Reading an antibody interface on a Neisseria cytochrome

A lysine stands out from a helix near the N terminus of this Neisseria c-type cytochrome, offering a long hydrocarbon stem to lean on and a charged tip to hydrogen bond with. It belongs to the site addressed by the antibody Fv followed here. All structures and binding outcomes below came from computation, and none was measured.

The target: MPLTAEEEAKVKAGPSKASNKEDQIKLGKAVYNANCMACHGAEGKGVEGAFPPLANSDYLKADPKRGIHAILKGLSGKITVNGKEYNSVMPAVALNDEDTANVLTYILNSFNNGGGQIHAADVAKERGK

The starting Fv: VH: QVQLVQSGGGVVQPGRSLKLSCLASGYLSAWIKINWVKQRPGRGLEWIGRIILLNDFAHYNQDFKDRFTISRDKSKNTLYLQMNSLRPEDTAVYYCAREFLYFLKDWGQGTLVTVSS VL: DIQMTQSPSTLSASVGDRVTITCKASENIFNFLSWYQQKPGKAPKLLIYGASRLQTGVPSRFSGSGSGTDFTLTISSLQPDDFATYYCGQQFDVPITFGQGTKVEVK

Computed backbone of the complex, before any changes:
Amino acid sequence: MPLTAEEEAKVKAGPSKASNKEDQIKLGKAVYNANCMACHGAEGKGVEGAFPPLANSDYLKADPKRGIHAILKGLSGKITVNGKEYNSVMPAVALNDEDTANVLTYILNSFNNGGGQIHAADVAKERGK
Amino acid sequence: QVQLVQSGGGVVQPGRSLKLSCLASGYLSAWIKINWVKQRPGRGLEWIGRIILLNDFAHYNQDFKDRFTISRDKSKNTLYLQMNSLRPEDTAVYYCAREFLYFLKDWGQGTLVTVSS
Amino acid sequence: DIQMTQSPSTLSASVGDRVTITCKASENIFNFLSWYQQKPGKAPKLLIYGASRLQTGVPSRFSGSGSGTDFTLTISSLQPDDFATYYCGQQFDVPITFGQGTKVEVK
Repeated sequence: MPLTAEEEAKVKAGPSKASNKEDQIKLGKAVYNANCMACHGAEGKGVEGAFPPLANSDYLKADPKRGIHAILKGLSGKITVNGKEYNSVMPAVALNDEDTANVLTYILNSFNNGGGQIHAADVAKERGK
Repeated sequence: QVQLVQSGGGVVQPGRSLKLSCLASGYLSAWIKINWVKQRPGRGLEWIGRIILLNDFAHYNQDFKDRFTISRDKSKNTLYLQMNSLRPEDTAVYYCAREFLYFLKDWGQGTLVTVSS
Repeated sequence: DIQMTQSPSTLSASVGDRVTITCKASENIFNFLSWYQQKPGKAPKLLIYGASRLQTGVPSRFSGSGSGTDFTLTISSLQPDDFATYYCGQQFDVPITFGQGTKVEVK
């Protein structure tokens, strides 16, 4: 999705930097509501056949980097989540490294996913690939 | 830039329905989020809800979800606010606004709705 | 819901004055705070986003500060074009909520 140079600068700057995991979760919820909830739902349940669940997701639990890649590069083709097939296109989401880390930390600590923390540096490393 | 041109509105009796339009032009992507905001005369701003064009999913302020519906016509790049069971307190200017990140960046010019007997 | 409280409700000022408007959130919204200007008969216009960042095209006499729950909009030297009503708004959580507004009028 093309952004203007002005819009790209706003995305890069972002709204806030988290000081700790609890702040990441709070900030990540704001990012989730703005960018993810329309497809994945307030409880991360997705829509069977259309949008995979983020709740109790075997796909994300197996490798949290999958979440980073989906945001940075989008996701297409068939995947299996919790035994169900999904073949929808998820477009890349224009988020900076901090917002990406925050939303993924929120997702991992919500929706019965067992916890975890993603750092902005982890996102930066994957963006550089 | 995205431009939002509003239409519809007018004077209607209590209990009736009205459908407001918001035509979006300029560069449009699936990630465009359009919000509806109400402003009663001499009062502040009140968020009604928003729609994301990716999948037409709408989020609503609980105060409005029973009577108001947000939708769009894909072929015309037009967003709608369907208002049902109108009351005198629905008399207001209604704005559509494009959300970018965490702020309302581009605003339509507003549409006046007057609900009176 | 996050309540936004603005003060003062009305402010009388002269051209050249330093104007300060405050906005308080009922809970921590980090810096998810925007300031909007509205003139009679017109739509609101974004001035400040992220609590302190100036929107493109907005004069540098406007500035925003604060984080968490307490926020301030400052106009360093009021100009004739600045007589208007100002709103803060938060987008940390839904529903999106706004302050009640501050009318800046000619003394």

Numbering runs sequentially along each chain, without an antibody numbering scheme. At the start, heavy CDR-H3 lay against that lysine, target Lys10, and reached across to target Pro15 and Ala34. Heavy CDR-H1 met the target's N terminus, heavy CDR-H2 sat by target Ala38, and light chain phenylalanines covered the helix around target Leu27. Each mutant was compared with the parent, meaning the best design up to that point.

1. Due to heavy H59Y/Y102D, the predicted interaction was badly undermined. Heavy His59 in CDR-H2 had rested on target Met37, and heavy Tyr102 in CDR-H3 on target Pro15 and Ala34. The mutant could not be placed reliably, so its contacts are unknown. A charged aspartate is plausibly a poor substitute for a ring on such a nonpolar surface, but either mutation could have contributed. The starting design remained the parent.

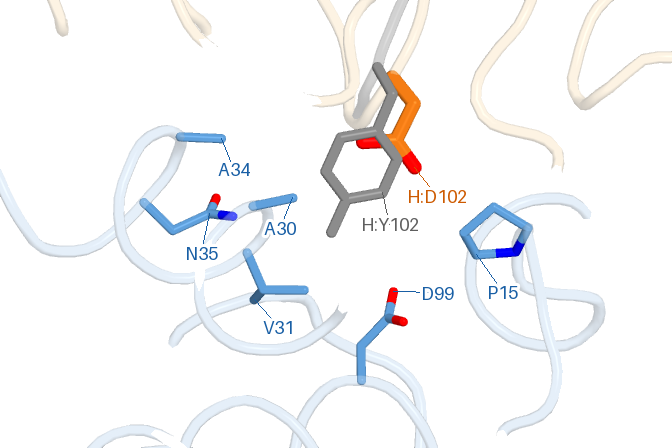
Heavy Y102D near target Pro15, Val31 and Ala34, with the old side chain in gray, the new one in orange and target residues in blue. Each close-up shows one of several predicted models, with close polar atoms joined by dashes; a bond that most other predictions lack is treated as absent in the text.

2. With heavy K105V installed, the Fv was predicted to be a superior binder. Heavy Lys105 in CDR-H3 had only grazed target Glu6 and Glu7, whereas the valine settled against target Lys10. Heavy Phe100 also reached target Leu3, although heavy Phe103 eased off target Lys10 and light Phe92 off target Leu27. Replacing a positive charge beside the target's lysine with a compact nonpolar group may explain the gain. This mutant became the parent.

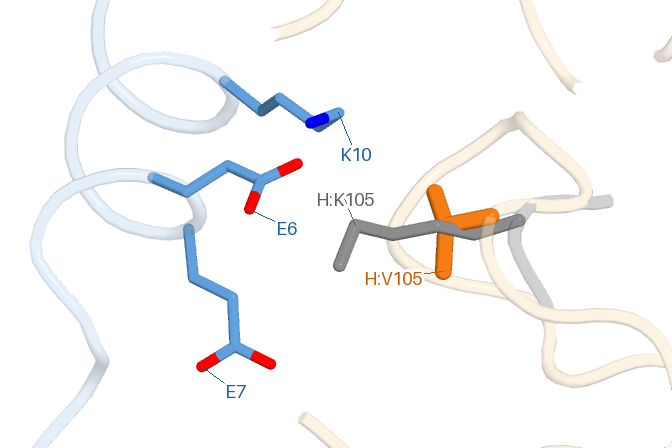
Heavy K105V beside target Glu6, Glu7 and Lys10.

3. The heavy A30P/light Q55H mutant was a weaker predicted binder than the parent. Heavy Ala30 in CDR-H1 had brushed target Met1, and the proline found no lasting contact. In CDR-L2, light Gln55 had hydrogen bonded to target Lys10, and the histidine bonded to both that residue and target Glu6. These contacts do not explain the loss, though proline may have constrained its loop unfavorably. Both mutations were dropped.

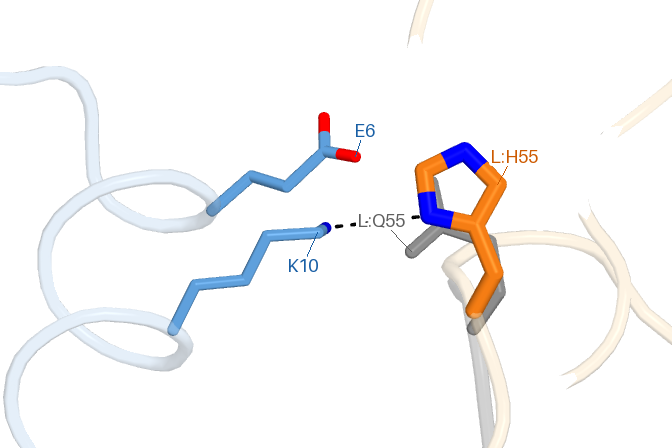
Light Q55H with target Glu6 and Lys10.

4. Heavy Y102N greatly weakened predicted binding. In the parent, heavy Tyr102 lay across target Pro15, Val31 and Ala34, while the asparagine only just reached Ala34. As a lone mutation, this tied the loss to one position. The likely reason is that a short polar side chain cannot cover the hydrophobic patch between the target's loop and helix. The tyrosine stayed.

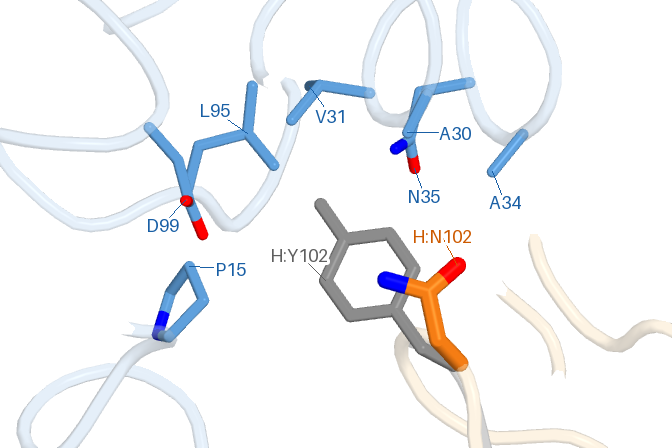
Heavy Y102N facing target Pro15, Val31 and Ala34.

5. Heavy F57Y left the modelled hold on the target about as it was. Both rings at this CDR-H2 position leaned on target Ala38. The added hydroxyl picked up no hydrogen bond to the target, so it apparently had little to offer here. The parent was kept.

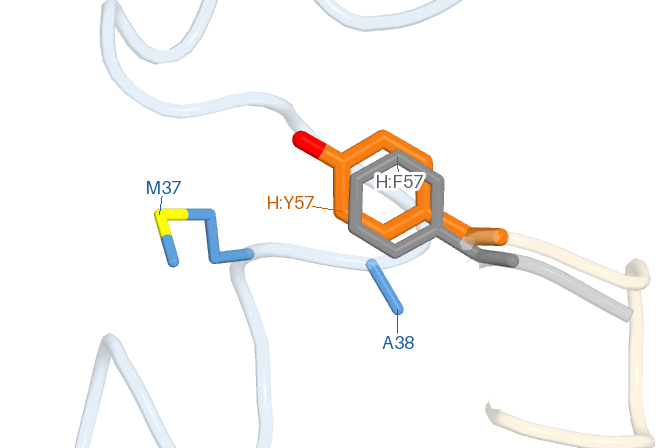
Heavy F57Y next to target Met37 and Ala38.

6. When heavy R50K/F100L was made, the Fv was predicted to bind worse. Heavy Arg50 in CDR-H2 had been only marginally in touch with target Asn33, and the lysine made no consistent contact. Heavy Phe100 had spanned target Leu3, Glu7, Lys10 and Val11. Leucine kept Glu7 and Lys10 and added Glu6, but gave up the two hydrophobic partners. That exchange is a plausible cause, although the mutations were not separated. Neither was retained.

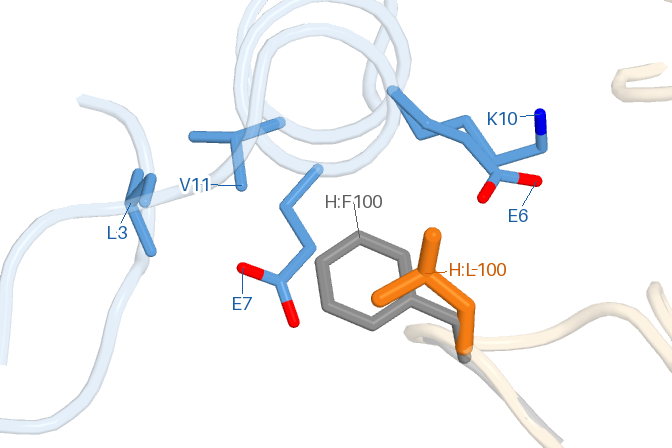
Heavy F100L among target Leu3, Glu6, Glu7, Lys10 and Val11.

7. Due to heavy L101Q/F103Y, the modelled interaction was reinforced. In CDR-H3, heavy Gln101 lay against target Lys10 and Val11 just as the leucine had. Heavy Phe103 had been at the fringe of target Lys10, and the tyrosine made fuller contact with it. Meanwhile, heavy Val105 drew back from that lysine, and heavy Tyr27 gained target Met1. Both new side chains combine a packing surface with a polar tip, which may suit the surroundings of a charged residue, but neither can be credited alone. The double mutant became the parent.

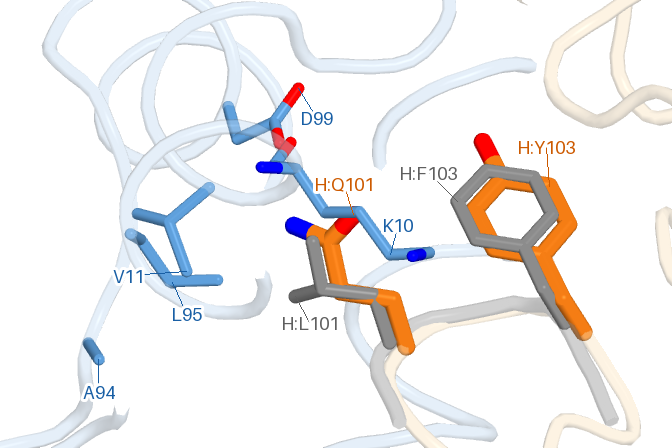
Heavy L101Q/F103Y around target Lys10 and Val11.

8. With heavy Y27E/L28F installed, the Fv was a roughly equivalent binder in the prediction. Heavy Tyr27 in CDR-H1 had rested against target Met1, which the glutamate merely skimmed. At heavy position 28, leucine and phenylalanine were equally peripheral to that methionine. Contact with the very end of the target chain, often a mobile region, seemed to count for little. The parent stood.

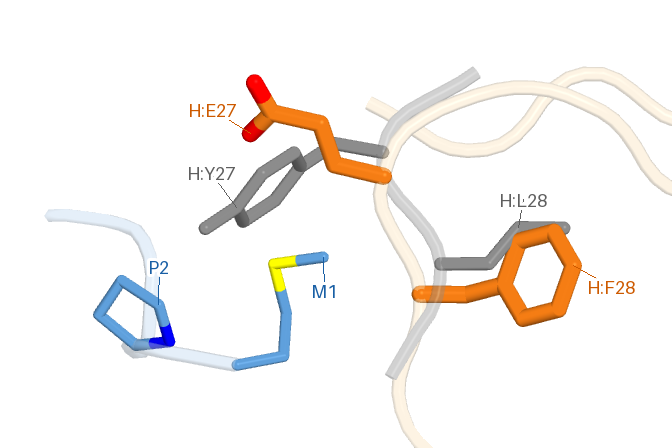
Heavy Y27E/L28F by target Met1 and Pro2.

9. The light N31L/F32P mutant was a far weaker predicted binder than the parent. In CDR-L1, light Asn31 had hydrogen bonded to the backbone of target Pro15 and Ser16. Leucine still touched both but could not make those bonds. Light Phe32 had bridged target Pro15, Leu27 and Ala30, and proline kept only Pro15. Losing that bridge or distorting the loop may have outweighed gains elsewhere, including a bond from heavy Gln101 to the backbone of target Ala94. The pair was discarded.

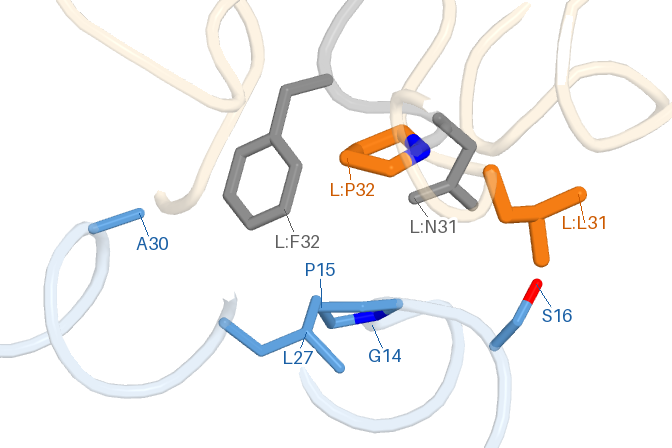
Light N31L/F32P near target Pro15, Ser16, Leu27 and Ala30.

10. Heavy Y102N/V105A sharply weakened binding in the model. Heavy Asn102 held none of the tyrosine's contacts with target Pro15, Val31 and Ala34. Heavy Ala105 lost the valine's faint contact with target Lys10, and heavy Gln101 also slipped off that residue. Since heavy Y102N had been very costly alone, it could account for this result, leaving the alanine's effect uncertain. The parent was unchanged.

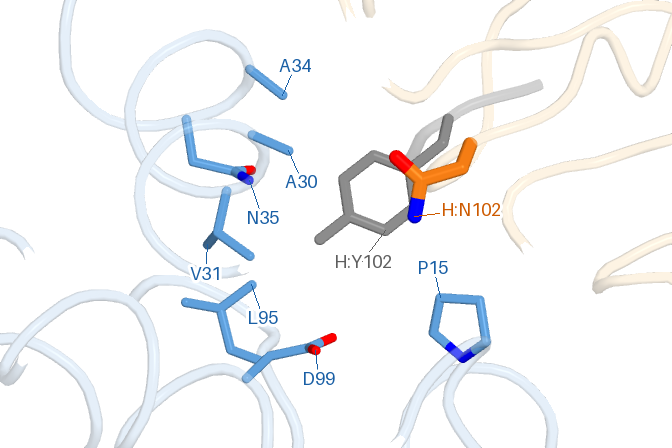
Heavy Y102N opposite target Pro15, Val31 and Ala34.

11. Heavy F100L/Q101N left the predicted hold much looser than the parent's. Leucine at heavy position 100 again abandoned target Leu3 and Val11. The shorter heavy Asn101 traded glutamine's packing against target Lys10 and Val11 for a hydrogen bond to the Lys10 backbone. Heavy Tyr102 also lost target Val31, and heavy Ile52 lost target Ala38. Shrinking two neighbors together probably left CDR-H3 less well seated. Neither mutation went forward.

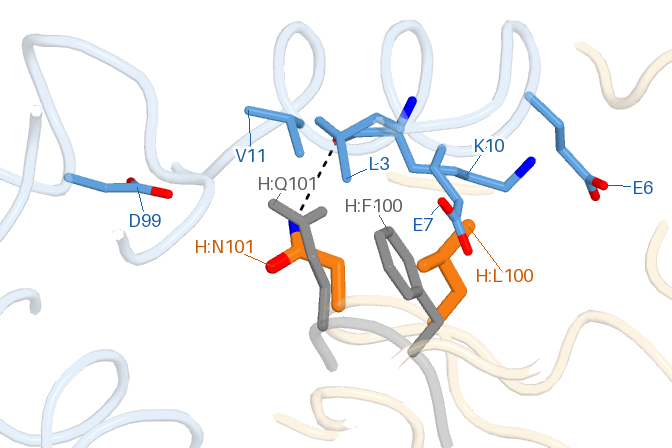
Heavy F100L/Q101N alongside target Leu3, Glu7, Lys10 and Val11.

12. When heavy F57Y/Y102F was made, the Fv was expected to bind about equally well. Heavy Tyr57 stayed on target Ala38, as in the single mutant. Heavy Phe102 preserved the tyrosine's contacts with target Pro15, Val31 and Ala34 and added Ala30. Set beside the aspartate and asparagine mutants, this suggests that the ring mattered and its hydroxyl was dispensable. The parent was retained.

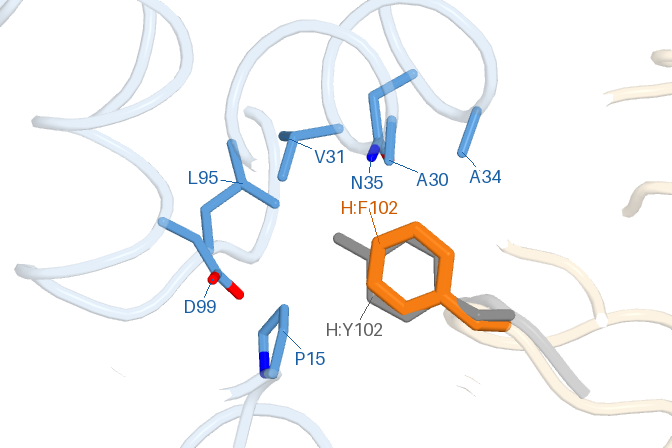
Heavy Y102F with target Pro15, Ala30, Val31 and Ala34.

13. Due to heavy N55H/F100I, the computed interaction was severely undermined. Heavy Asn55 in CDR-H2 had hydrogen bonded to the backbone of target Ala38, while the histidine leaned on target Cys39 instead. Heavy Ile100, like leucine before it, touched target Glu6, Glu7 and Lys10 but missed Leu3 and Val11. Heavy CDR-H1 also rearranged its contacts around the target's N terminus. The recurring loss of hydrophobic partners points toward heavy position 100, without clearing the histidine. Both mutations were set aside.

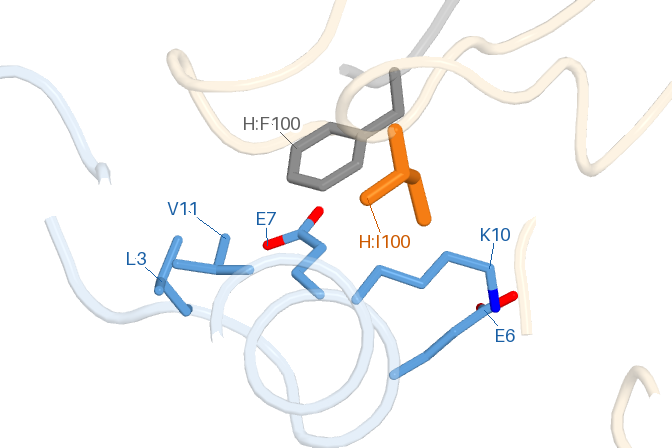
Heavy F100I amid target Leu3, Glu6, Glu7, Lys10 and Val11.

14. With heavy F57R/light N31L installed, the Fv was predicted to be about the parent's equal. Heavy Arg57 replaced the ring's contact with target Ala38 by a hydrogen bond to its backbone. Light Leu31 gave up the asparagine's backbone bonds and touched only target Pro15. Unless the arginine masked a loss, light N31L was tolerable, which makes light F32P the likelier cause of the drop in mutant 9. The parent carried on.

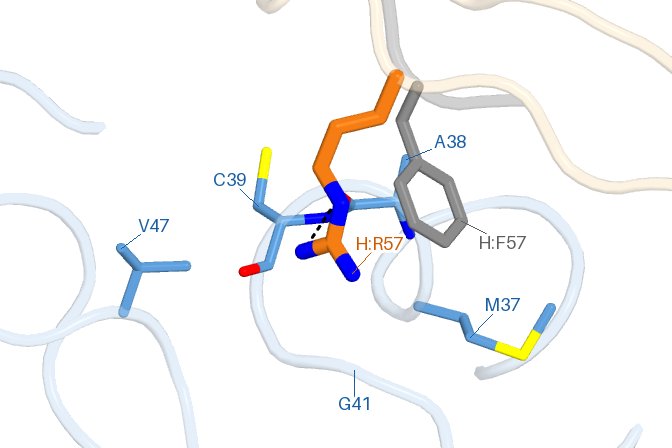
Heavy F57R close to target Met37, Ala38 and Cys39.

15. The heavy N55P mutant was essentially no different from the parent in predicted binding. Proline gave up the hydrogen bond to the backbone of target Ala38 and nestled against target Ala38, Cys39 and Phe51. Heavy Ser29 lost target Met1, and heavy Trp31 lost target Val93. The new packing may have offset these losses. Either way, the bond looked replaceable, so its absence alone is unlikely to explain mutant 13. The proline was not adopted.

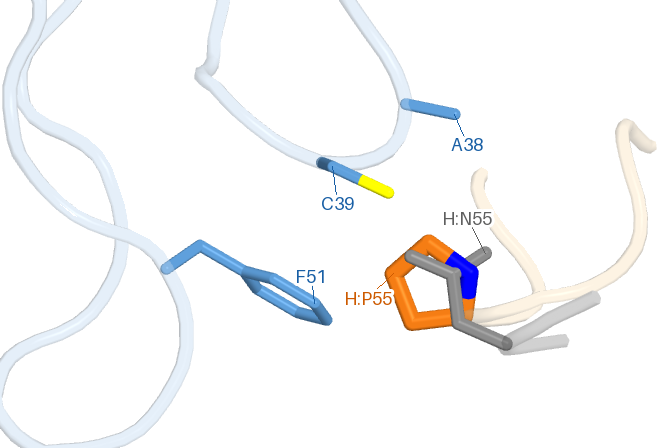
Heavy N55P against target Ala38, Cys39 and Phe51.

The best design overall was mutant 7, carrying heavy L101Q/F103Y/K105V. It was predicted to bind far better than the starting Fv, with a confidently modelled interface.

Its sequence: VH: QVQLVQSGGGVVQPGRSLKLSCLASGYLSAWIKINWVKQRPGRGLEWIGRIILLNDFAHYNQDFKDRFTISRDKSKNTLYLQMNSLRPEDTAVYYCAREFQYYLVDWGQGTLVTVSS VL: DIQMTQSPSTLSASVGDRVTITCKASENIFNFLSWYQQKPGKAPKLLIYGASRLQTGVPSRFSGSGSGTDFTLTISSLQPDDFATYYCGQQFDVPITFGQGTKVEVK

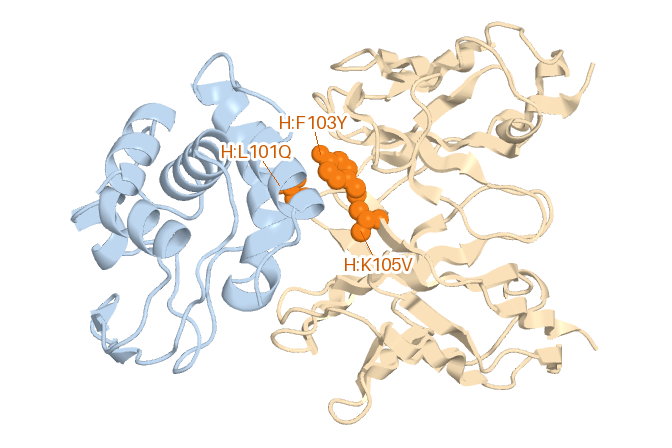
The whole final complex, with the target in pale blue, the binder in pale orange and side chains that differ from the start as orange spheres.

For this target, the predictions favor aromatic rings over the nonpolar patches. The clearest case is heavy position 102, where tyrosine or phenylalanine covers target Pro15, Val31 and Ala34. Phenylalanine also looks preferable at heavy 100, reaching target Leu3 and Val11, and at light 32, spanning target Pro15, Leu27 and Ala30, though neither position was mutated alone. Around target Lys10, they favor uncharged side chains with surface to pack: valine at heavy 105, and glutamine with tyrosine at heavy 101 and 103.

Heavy positions 27, 28, 55 and 57, and probably light 31, appear more forgiving, though no replacement there brought a predicted gain. The changes to avoid are short polar residues at heavy 102 and, more tentatively, aliphatic residues at heavy 100, proline at light 32 and a return to lysine at heavy 105.